The surface covered by the nanobody was made mostly of loops, with a few strands among them, and combined exposed aromatic and aliphatic side chains with many acidic ones. It belonged to a DUF6985 domain-containing protein from Crocinitomicaceae, and the sequence used may be one domain of that protein.

Target: MQQINTPTIGTLTQNEKFQEWWRSAAINIPFVGMDLPVTFMDFIPENDALFLKEAEEAIQSFMNLESTYKFQIAEHVMANFKEVASYLGEEGIPKEMKNVNLLSIWNFVYPTEIFMSRRHKADKDVYLILACECEWEKEHGLQFVFRQGRKLTRVSDQDGHLTNADAFDIPDSEDKLLRDF

Starting nanobody: DVQLVESGGGLVHPGGSLRLSCAASGRTSSLFMMGWFRQAPGKDREFVAAIILANGSTYYADSVQGRFTISRDNDKNSVYLQMNSLKPEDTAVYYCAAWLMKDFLRSFDRPDYWGRGTQVTVSS

Co-folded model of the target and the binder:
Amino acid sequence: MQQINTPTIGTLTQNEKFQEWWRSAAINIPFVGMDLPVTFMDFIPENDALFLKEAEEAIQSFMNLESTYKFQIAEHVMANFKEVASYLGEEGIPKEMKNVNLLSIWNFVYPTEIFMSRRHKADKDVYLILACECEWEKEHGLQFVFRQGRKLTRVSDQDGHLTNADAFDIPDSEDKLLRDF
Amino acid sequence: DVQLVESGGGLVHPGGSLRLSCAASGRTSSLFMMGWFRQAPGKDREFVAAIILANGSTYYADSVQGRFTISRDNDKNSVYLQMNSLKPEDTAVYYCAAWLMKDFLRSFDRPDYWGRGTQVTVSS
């Protein structure tokens, strides 16, 4: 199938079945401390001439996030854990997480890959999804979404929604994470 | 923890139309994609159509492109397959399917959840 070459993400290969999906090899992501593959979702070169440039800018911004940003988003990770735990009850909570705090919760989050997609309404920016496994929700996983790769907009199960505004069908002005952009 | 229930199958003459529905229940807010597969007797199950629930992007098998339309109603946790210009070759059991995002790229042919299927028969 076809390939494209980009300066930062490198070579992306078009999916054989879904021609709008393009996937890279694992590349080093300093903010996360891991090598992760990148997938473009819904990318058709003829339909979106700016996507590659904006995706490259987003991944560069994501790579350059300061490690202290993890502390700023940790309360949202804890909120996701507490919400899931409320469904499971005490016996459903992993034993290792009974004393979890804002620093230690990251020990239970395992990044696996990056997706990038354009939000097709409102701002129409490129968003970066950090997809993760996590110990408290092994079936549905966890995602962190970053507008332009630099500003957290959503922490949730991996549902593919880029913003809470889209997920809950509310105006952007009512989305606390989006309105702070 | 997700259940999928199909409806709308039946018998129709060639050139006719049917609309299939699939209602999801359970923990549906975490679903990434829903769609349809079909299986004719003696053949492998094959992809028909799918829609990403978050953004409405659609995908179709070549054999149904232009004749079938998938759509969604997130408020009802449902997807629909409008099947027009039906041919005898479209005769199959149609299965609703759903994917979690983390499993989609690894095993597209193995959705995380399946319905029980609904029969569509196209015959003179």

All structures and binding effects described here were computed, and none was measured. Residues are numbered sequentially along each chain, not by an antibody numbering scheme.

In the starting model, the binder's CDR1 met the target's Glu137, His140 and Asp157, while CDR2 reached Trp21, Asp42 and His161. CDR3 stretched from the target's Glu139, past Phe115 and Ile129, to Lys17, Phe18 and Trp21. Each mutant was made from, and compared with, the best design so far, called the reference.

## Mutant 1: F108G

The CDR3 substitution F108G was predicted to be unfavorable for binding. The binder's Phe108 had rested against the target's Lys17 and Phe18, where a ring can cover both the aliphatic stem of a lysine and another aromatic group. With glycine, the complex could not be modelled with confidence, so its contacts are unknown. Losing the ring and loosening the loop may both have contributed.

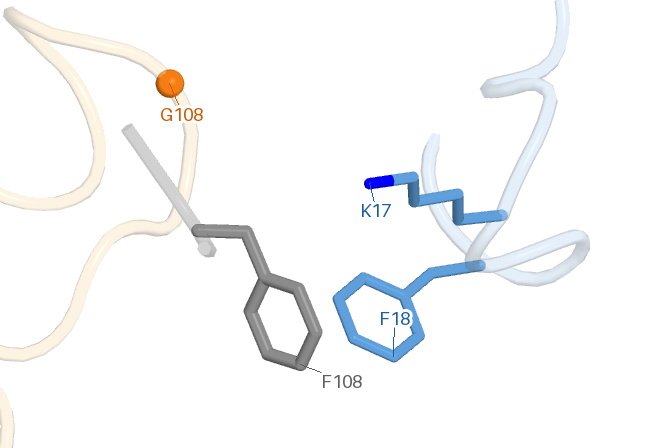
F108G near the target's Lys17 and Phe18, with the mutant laid onto the earlier pose, the old side chain in gray, the new residue in orange and target residues in blue. Only one of the repeated predictions is pictured each time, with dashes for its possible hydrogen bonds; a bond that most other predictions lack is treated as absent in the text.

## Mutant 2: M101Y

M101Y, also in CDR3, weakened predicted binding. The binder's Met101 had lain against the target's Phe115, Ile129 and Gln158, whereas tyrosine left the two hydrophobic residues and lay along Gln158, Asp159 and Gly160. The neighboring binder residue Lys102 gained contacts, but Ser30 lost its packing against the target's Asp157, and Phe32 and Ala54 drew away from the target's Gly160. The rigid ring probably did not fit where flexible methionine had, and disturbed the other loops.

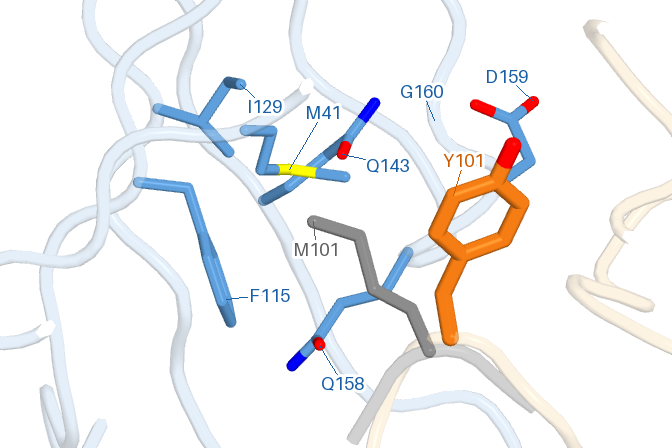
M101Y with the target's Phe115, Ile129, Gln158, Asp159 and Gly160 among the surrounding residues.

## Mutant 3: M101S

After M101S, the computed affinity was about the same, and methionine was kept. Serine also gave up the target's Phe115 and Ile129, but stayed against Gln158 and hydrogen-bonded to its backbone. Elsewhere, the binder's Arg106 gained a salt bridge with the target's Glu113 while approaching the like-charged Arg23, and the binder's Asp109 lost its salt bridge to the target's Lys17. Since serine was tolerated, tyrosine's problem was more likely its bulk than the missing hydrophobic contact.

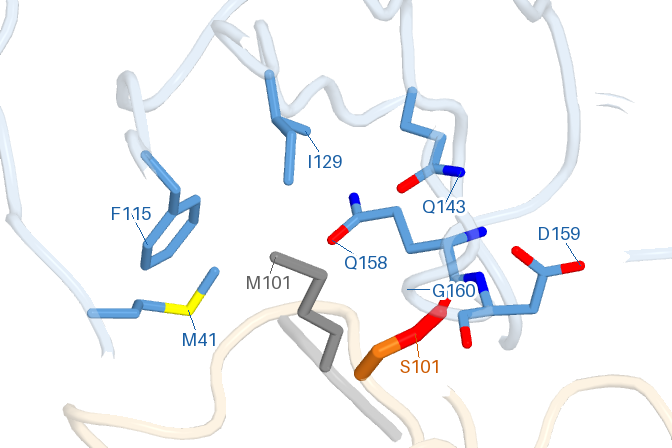
M101S near the target's Phe115, Ile129 and Gln158.

## Mutant 4: D112N

The modelled consequence of D112N for complex formation was a gain, and this mutant became the reference. Neither aspartate nor asparagine at this CDR3 position touched the target consistently. The binder's Lys102 even lost its contacts with the target's Glu139 and Gln158, as did the binder's Leu105 with Thr39, so the contacts did not explain the gain. Removing a negative charge may have suited the acidic target surface.

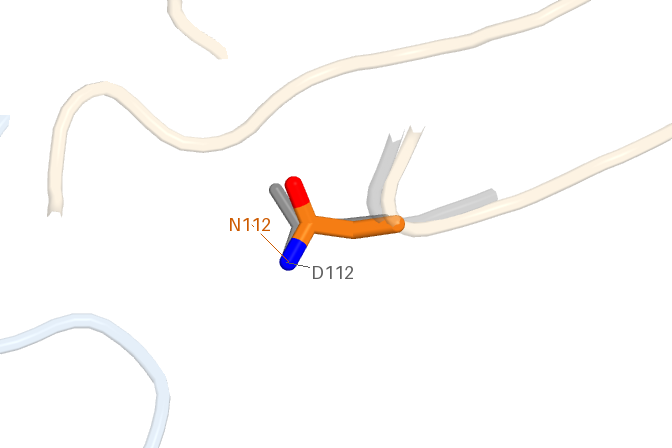
D112N, with no target residue close enough to be drawn.

## Mutant 5: M33A

M33A, in CDR1, was predicted to be favorable and joined D112N in the reference. Again, neither side chain made a lasting contact with the target. The only change at the interface was a lost hydrogen bond from the binder's Lys102 to the backbone of the target's Lys138. Any benefit was presumably indirect, perhaps because the smaller side chain let the loops settle differently.

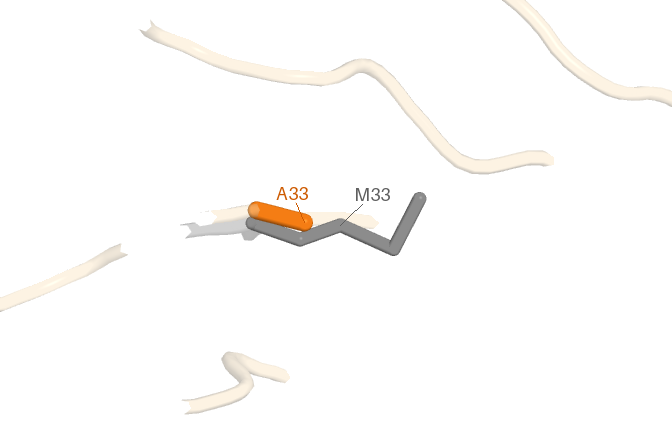
M33A, with no target residue within drawing distance.

## Mutant 6: D109G

D109G weakened binding in the model. The binder's Asp109, in CDR3, had formed a salt bridge with the target's Lys17 at the start, but only grazed it in the current reference. Glycine made no steady contact. So small a loss hardly accounted for the outcome, and added backbone flexibility next to the binder's Phe108 may have mattered more.

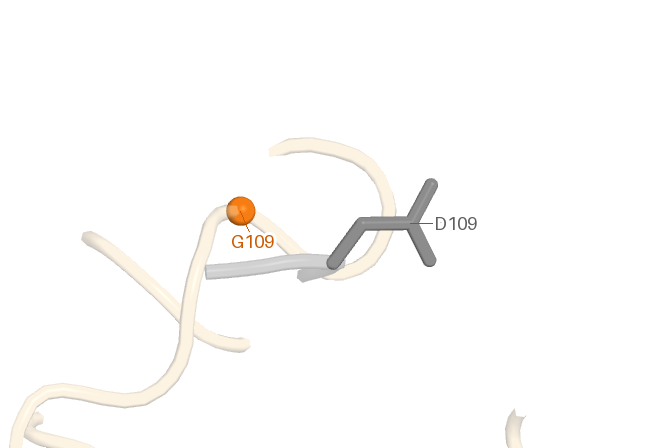
D109G, with the earlier binder laid onto the new pose and no target residue near enough to be drawn.

## Mutant 7: N55E

After N55E, in CDR2, the predicted affinity was lower. The binder's neutral Asn55 had been in marginal contact with the target's Asp42, and glutamate placed a negative charge close to that aspartate. Repulsion between the carboxylates was the likely cause. A position that offers little contact can still be costly when it carries the same charge as its neighbor.

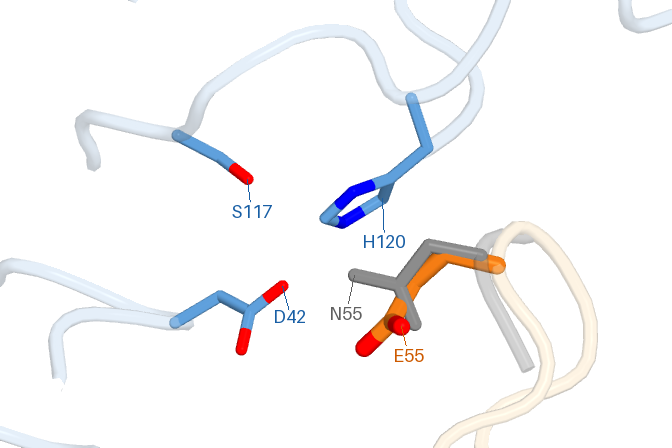
N55E beside the target's Asp42, Ser117 and His120.

## Mutant 8: Y59W

For complex formation, Y59W meant a predicted loss. The binder's Tyr59, in CDR2, had packed against the target's Phe18 and Trp21 and hydrogen-bonded to Trp21. Tryptophan kept Phe18 and found a hydrogen bond to the target's Glu20, but lost both interactions with Trp21. Tyrosine's size and hydroxyl group apparently suited this aromatic pair better than the larger indole did.

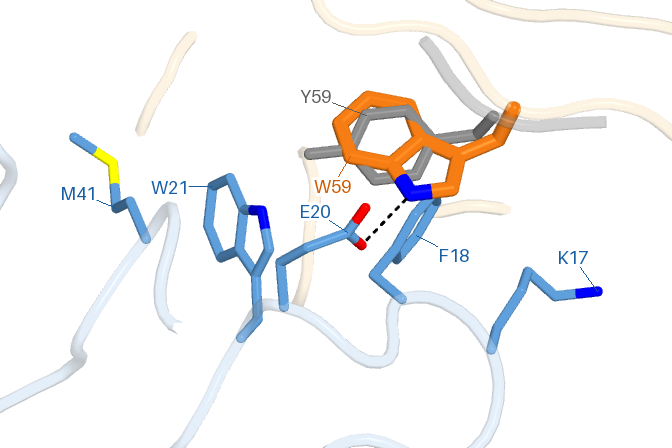
Y59W among the target's Lys17, Phe18, Glu20, Trp21 and Met41.

## Mutant 9: L100F

L100F had essentially no effect on computed binding and was not carried forward. The binder's Leu100, in CDR3, had only brushed the target's Glu139 and His140. Phenylalanine packed against both, and the binder's Met101 regained contact with the target's Ile129. The added contact brought no evident benefit, perhaps because a nonpolar ring gains little from covering polar side chains.

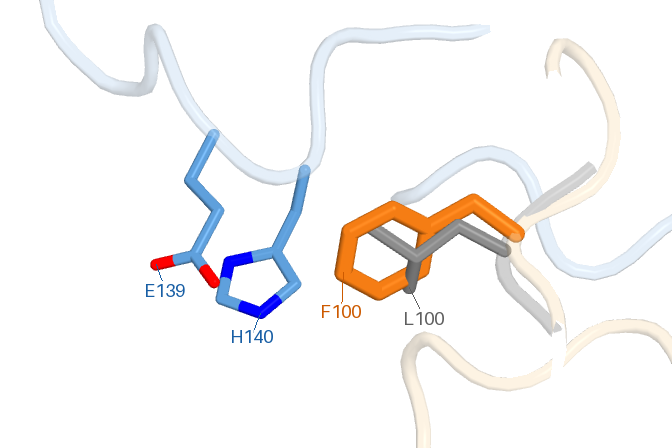
L100F next to the target's Glu139 and His140.

## Mutant 10: Y113R

Y113R left predicted binding about unchanged, so tyrosine stayed. The binder's Tyr113, at the end of CDR3, had hydrogen-bonded to the target's Glu139, and arginine replaced that bond with a salt bridge. The charges were complementary, but ion pairs must compete with water, which may explain why the exchange gained nothing.

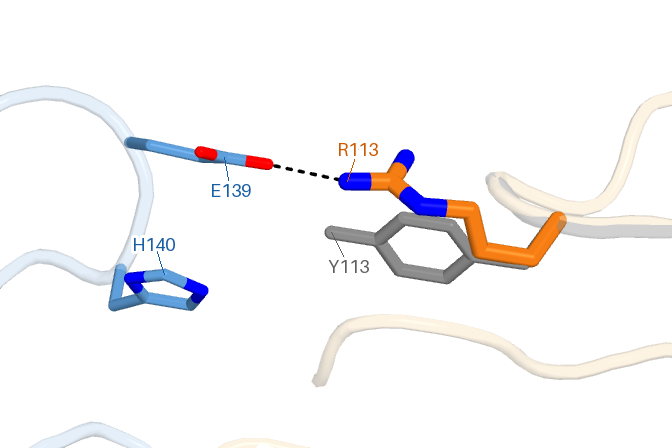
Y113R near the target's Glu139 and His140.

## Mutant 11: S30W and Y59F

After S30W and Y59F together, the expected affinity was far lower. In CDR1, the binder's Ser30 had fitted against the target's His140 and Asp157 and hydrogen-bonded to His140, whereas tryptophan kept only the packing on His140. The nearby binder residue Arg27 lost its salt bridges to the target's Glu137 and Asp157, along with its contact with His140.

In CDR2, Phe59 still lay against the target's Phe18 and Trp21, but had no hydroxyl to bond with Trp21. The binder's Asp109 recovered its salt bridge to the target's Lys17. Crowding of CDR1 by tryptophan was a plausible cause of the large drop, although neither substitution was tried alone.

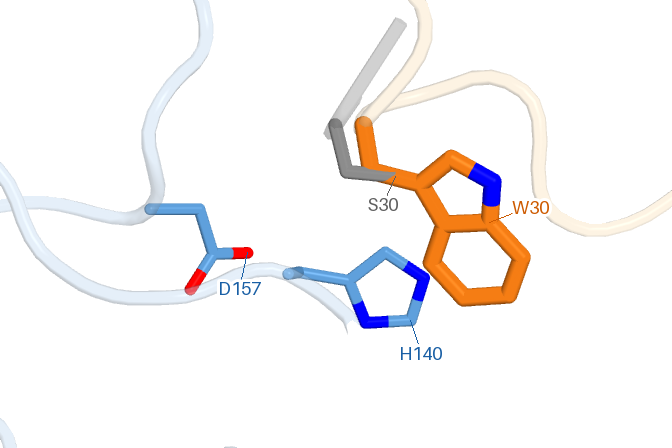
S30W beside the target's His140 and Asp157.

## Mutant 12: Y113L

Y113L made no clear difference to modelled complex formation, and the reference was retained. Leucine lost the hydrogen bond from the binder's Tyr113 to the target's Glu139 and formed no steady contact in its place. A hydrogen bond, a salt bridge and no contact had now all fared alike, suggesting that this position contributed little.

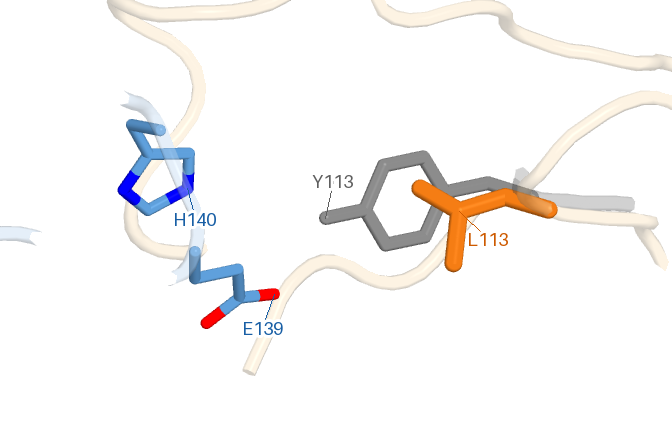
Y113L near the target's Glu139 and His140.

## Mutant 13: L105E and F108W

The CDR3 pair L105E and F108W was computed to be favorable, and both substitutions entered the reference. The binder's Leu105 had touched the target's Phe18 and Trp21. Glutamate kept Trp21, packed against and hydrogen-bonded to the target's Asn15, and formed a salt bridge with its Arg23. Unlike the glutamate tried at binder position 55, this one had an oppositely charged partner.

The binder's Phe108 had by then been touching only the target's Phe18, while tryptophan covered Lys17 as well. The binder's framework residue Phe47 also came to rest against both. Better charge pairing and broader aromatic contact could each have helped, and their shares could not be separated.

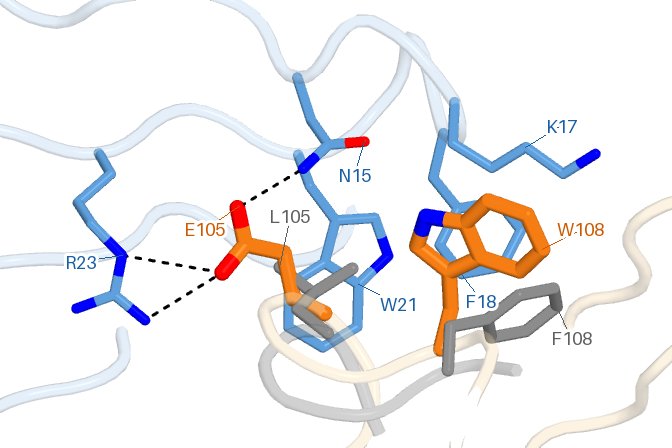
L105E and F108W with the target's Asn15, Lys17, Phe18, Trp21 and Arg23.

## Mutant 14: S57I

S57I, in CDR2, left modelled binding much as it was and was not kept. The binder's Ser57 had made only glancing contact with the target's His120, whereas isoleucine packed against Asp42 and His120. As with L100F, extra nonpolar bulk against polar residues seemed to earn little.

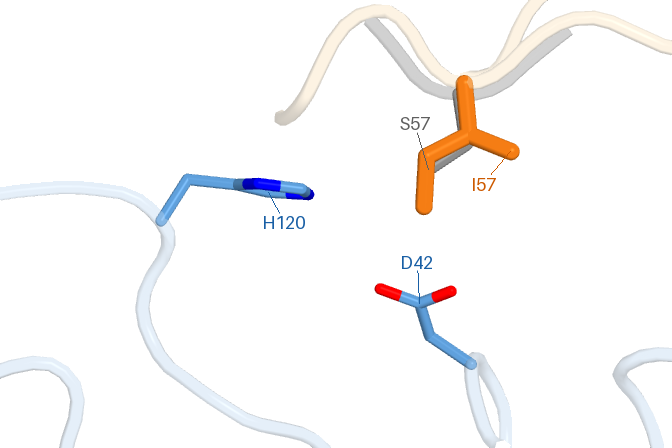
S57I beside the target's Asp42 and His120.

## Mutant 15: S57G and F104Y

After S57G and F104Y, the predicted affinity was lower. Glycine gave up the faint contact between the binder's Ser57 and the target's His120. In CDR3, Tyr104 lay against the target's Phe18 and Trp21 just as Phe104 had. However, the binder's Phe47 lost contact with the target's Phe18, and its Tyr59 no longer packed on Trp21. The added hydroxyl or a looser CDR2 could have unsettled this aromatic cluster, but the pair did not reveal which.

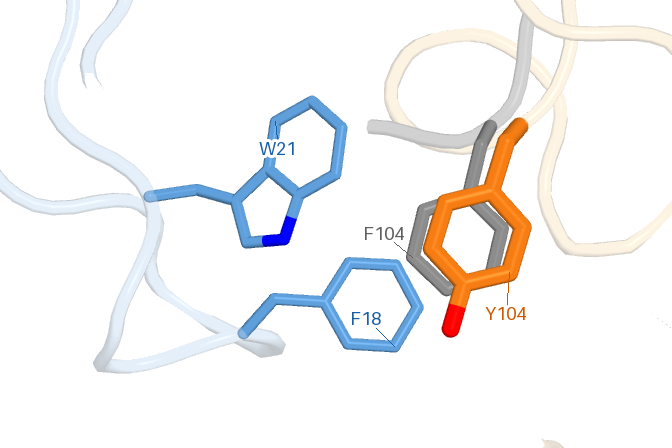
F104Y against the target's Phe18 and Trp21.

## The resulting design

The best design overall was mutant 13, carrying M33A, L105E, F108W and D112N. It was predicted to bind far better than the starting nanobody, and its interface was modelled with confidence.

Final nanobody: DVQLVESGGGLVHPGGSLRLSCAASGRTSSLFAMGWFRQAPGKDREFVAAIILANGSTYYADSVQGRFTISRDNDKNSVYLQMNSLKPEDTAVYYCAAWLMKDFERSWDRPNYWGRGTQVTVSS

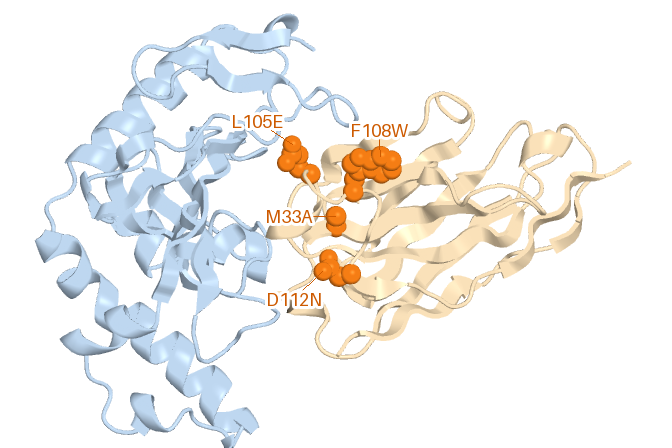
The whole final complex, with the target in pale blue, the binder in pale orange and the side chains that differ from the start as orange spheres.

## What the predictions favored

The predictions favored aromatic cover for the target's Lys17, Phe18 and Trp21, supplied by the binder's Phe32, Phe47, Tyr59, Phe104 and Trp108. Beside that cluster, the binder's Glu105 paired with the target's Asn15 and Arg23, although it was only tried together with Trp108. At the acidic patch, the binder's Arg27 and small, polar Ser30 engaged the target's Glu137, His140 and Asp157. Binder position 101 accepted flexible methionine or small serine, while Ala33 and Asn112 were preferred without touching the target.

Binder positions 100 and 113 tolerated the alternatives tried, and position 57 tolerated isoleucine, all without benefit. The predictions argued against glycine at binder positions 108 and 109, tyrosine at 101, tryptophan at 59, and a negative charge at 55 facing the target's Asp42. They also disfavored S57G with F104Y and, most strongly, S30W with Y59F.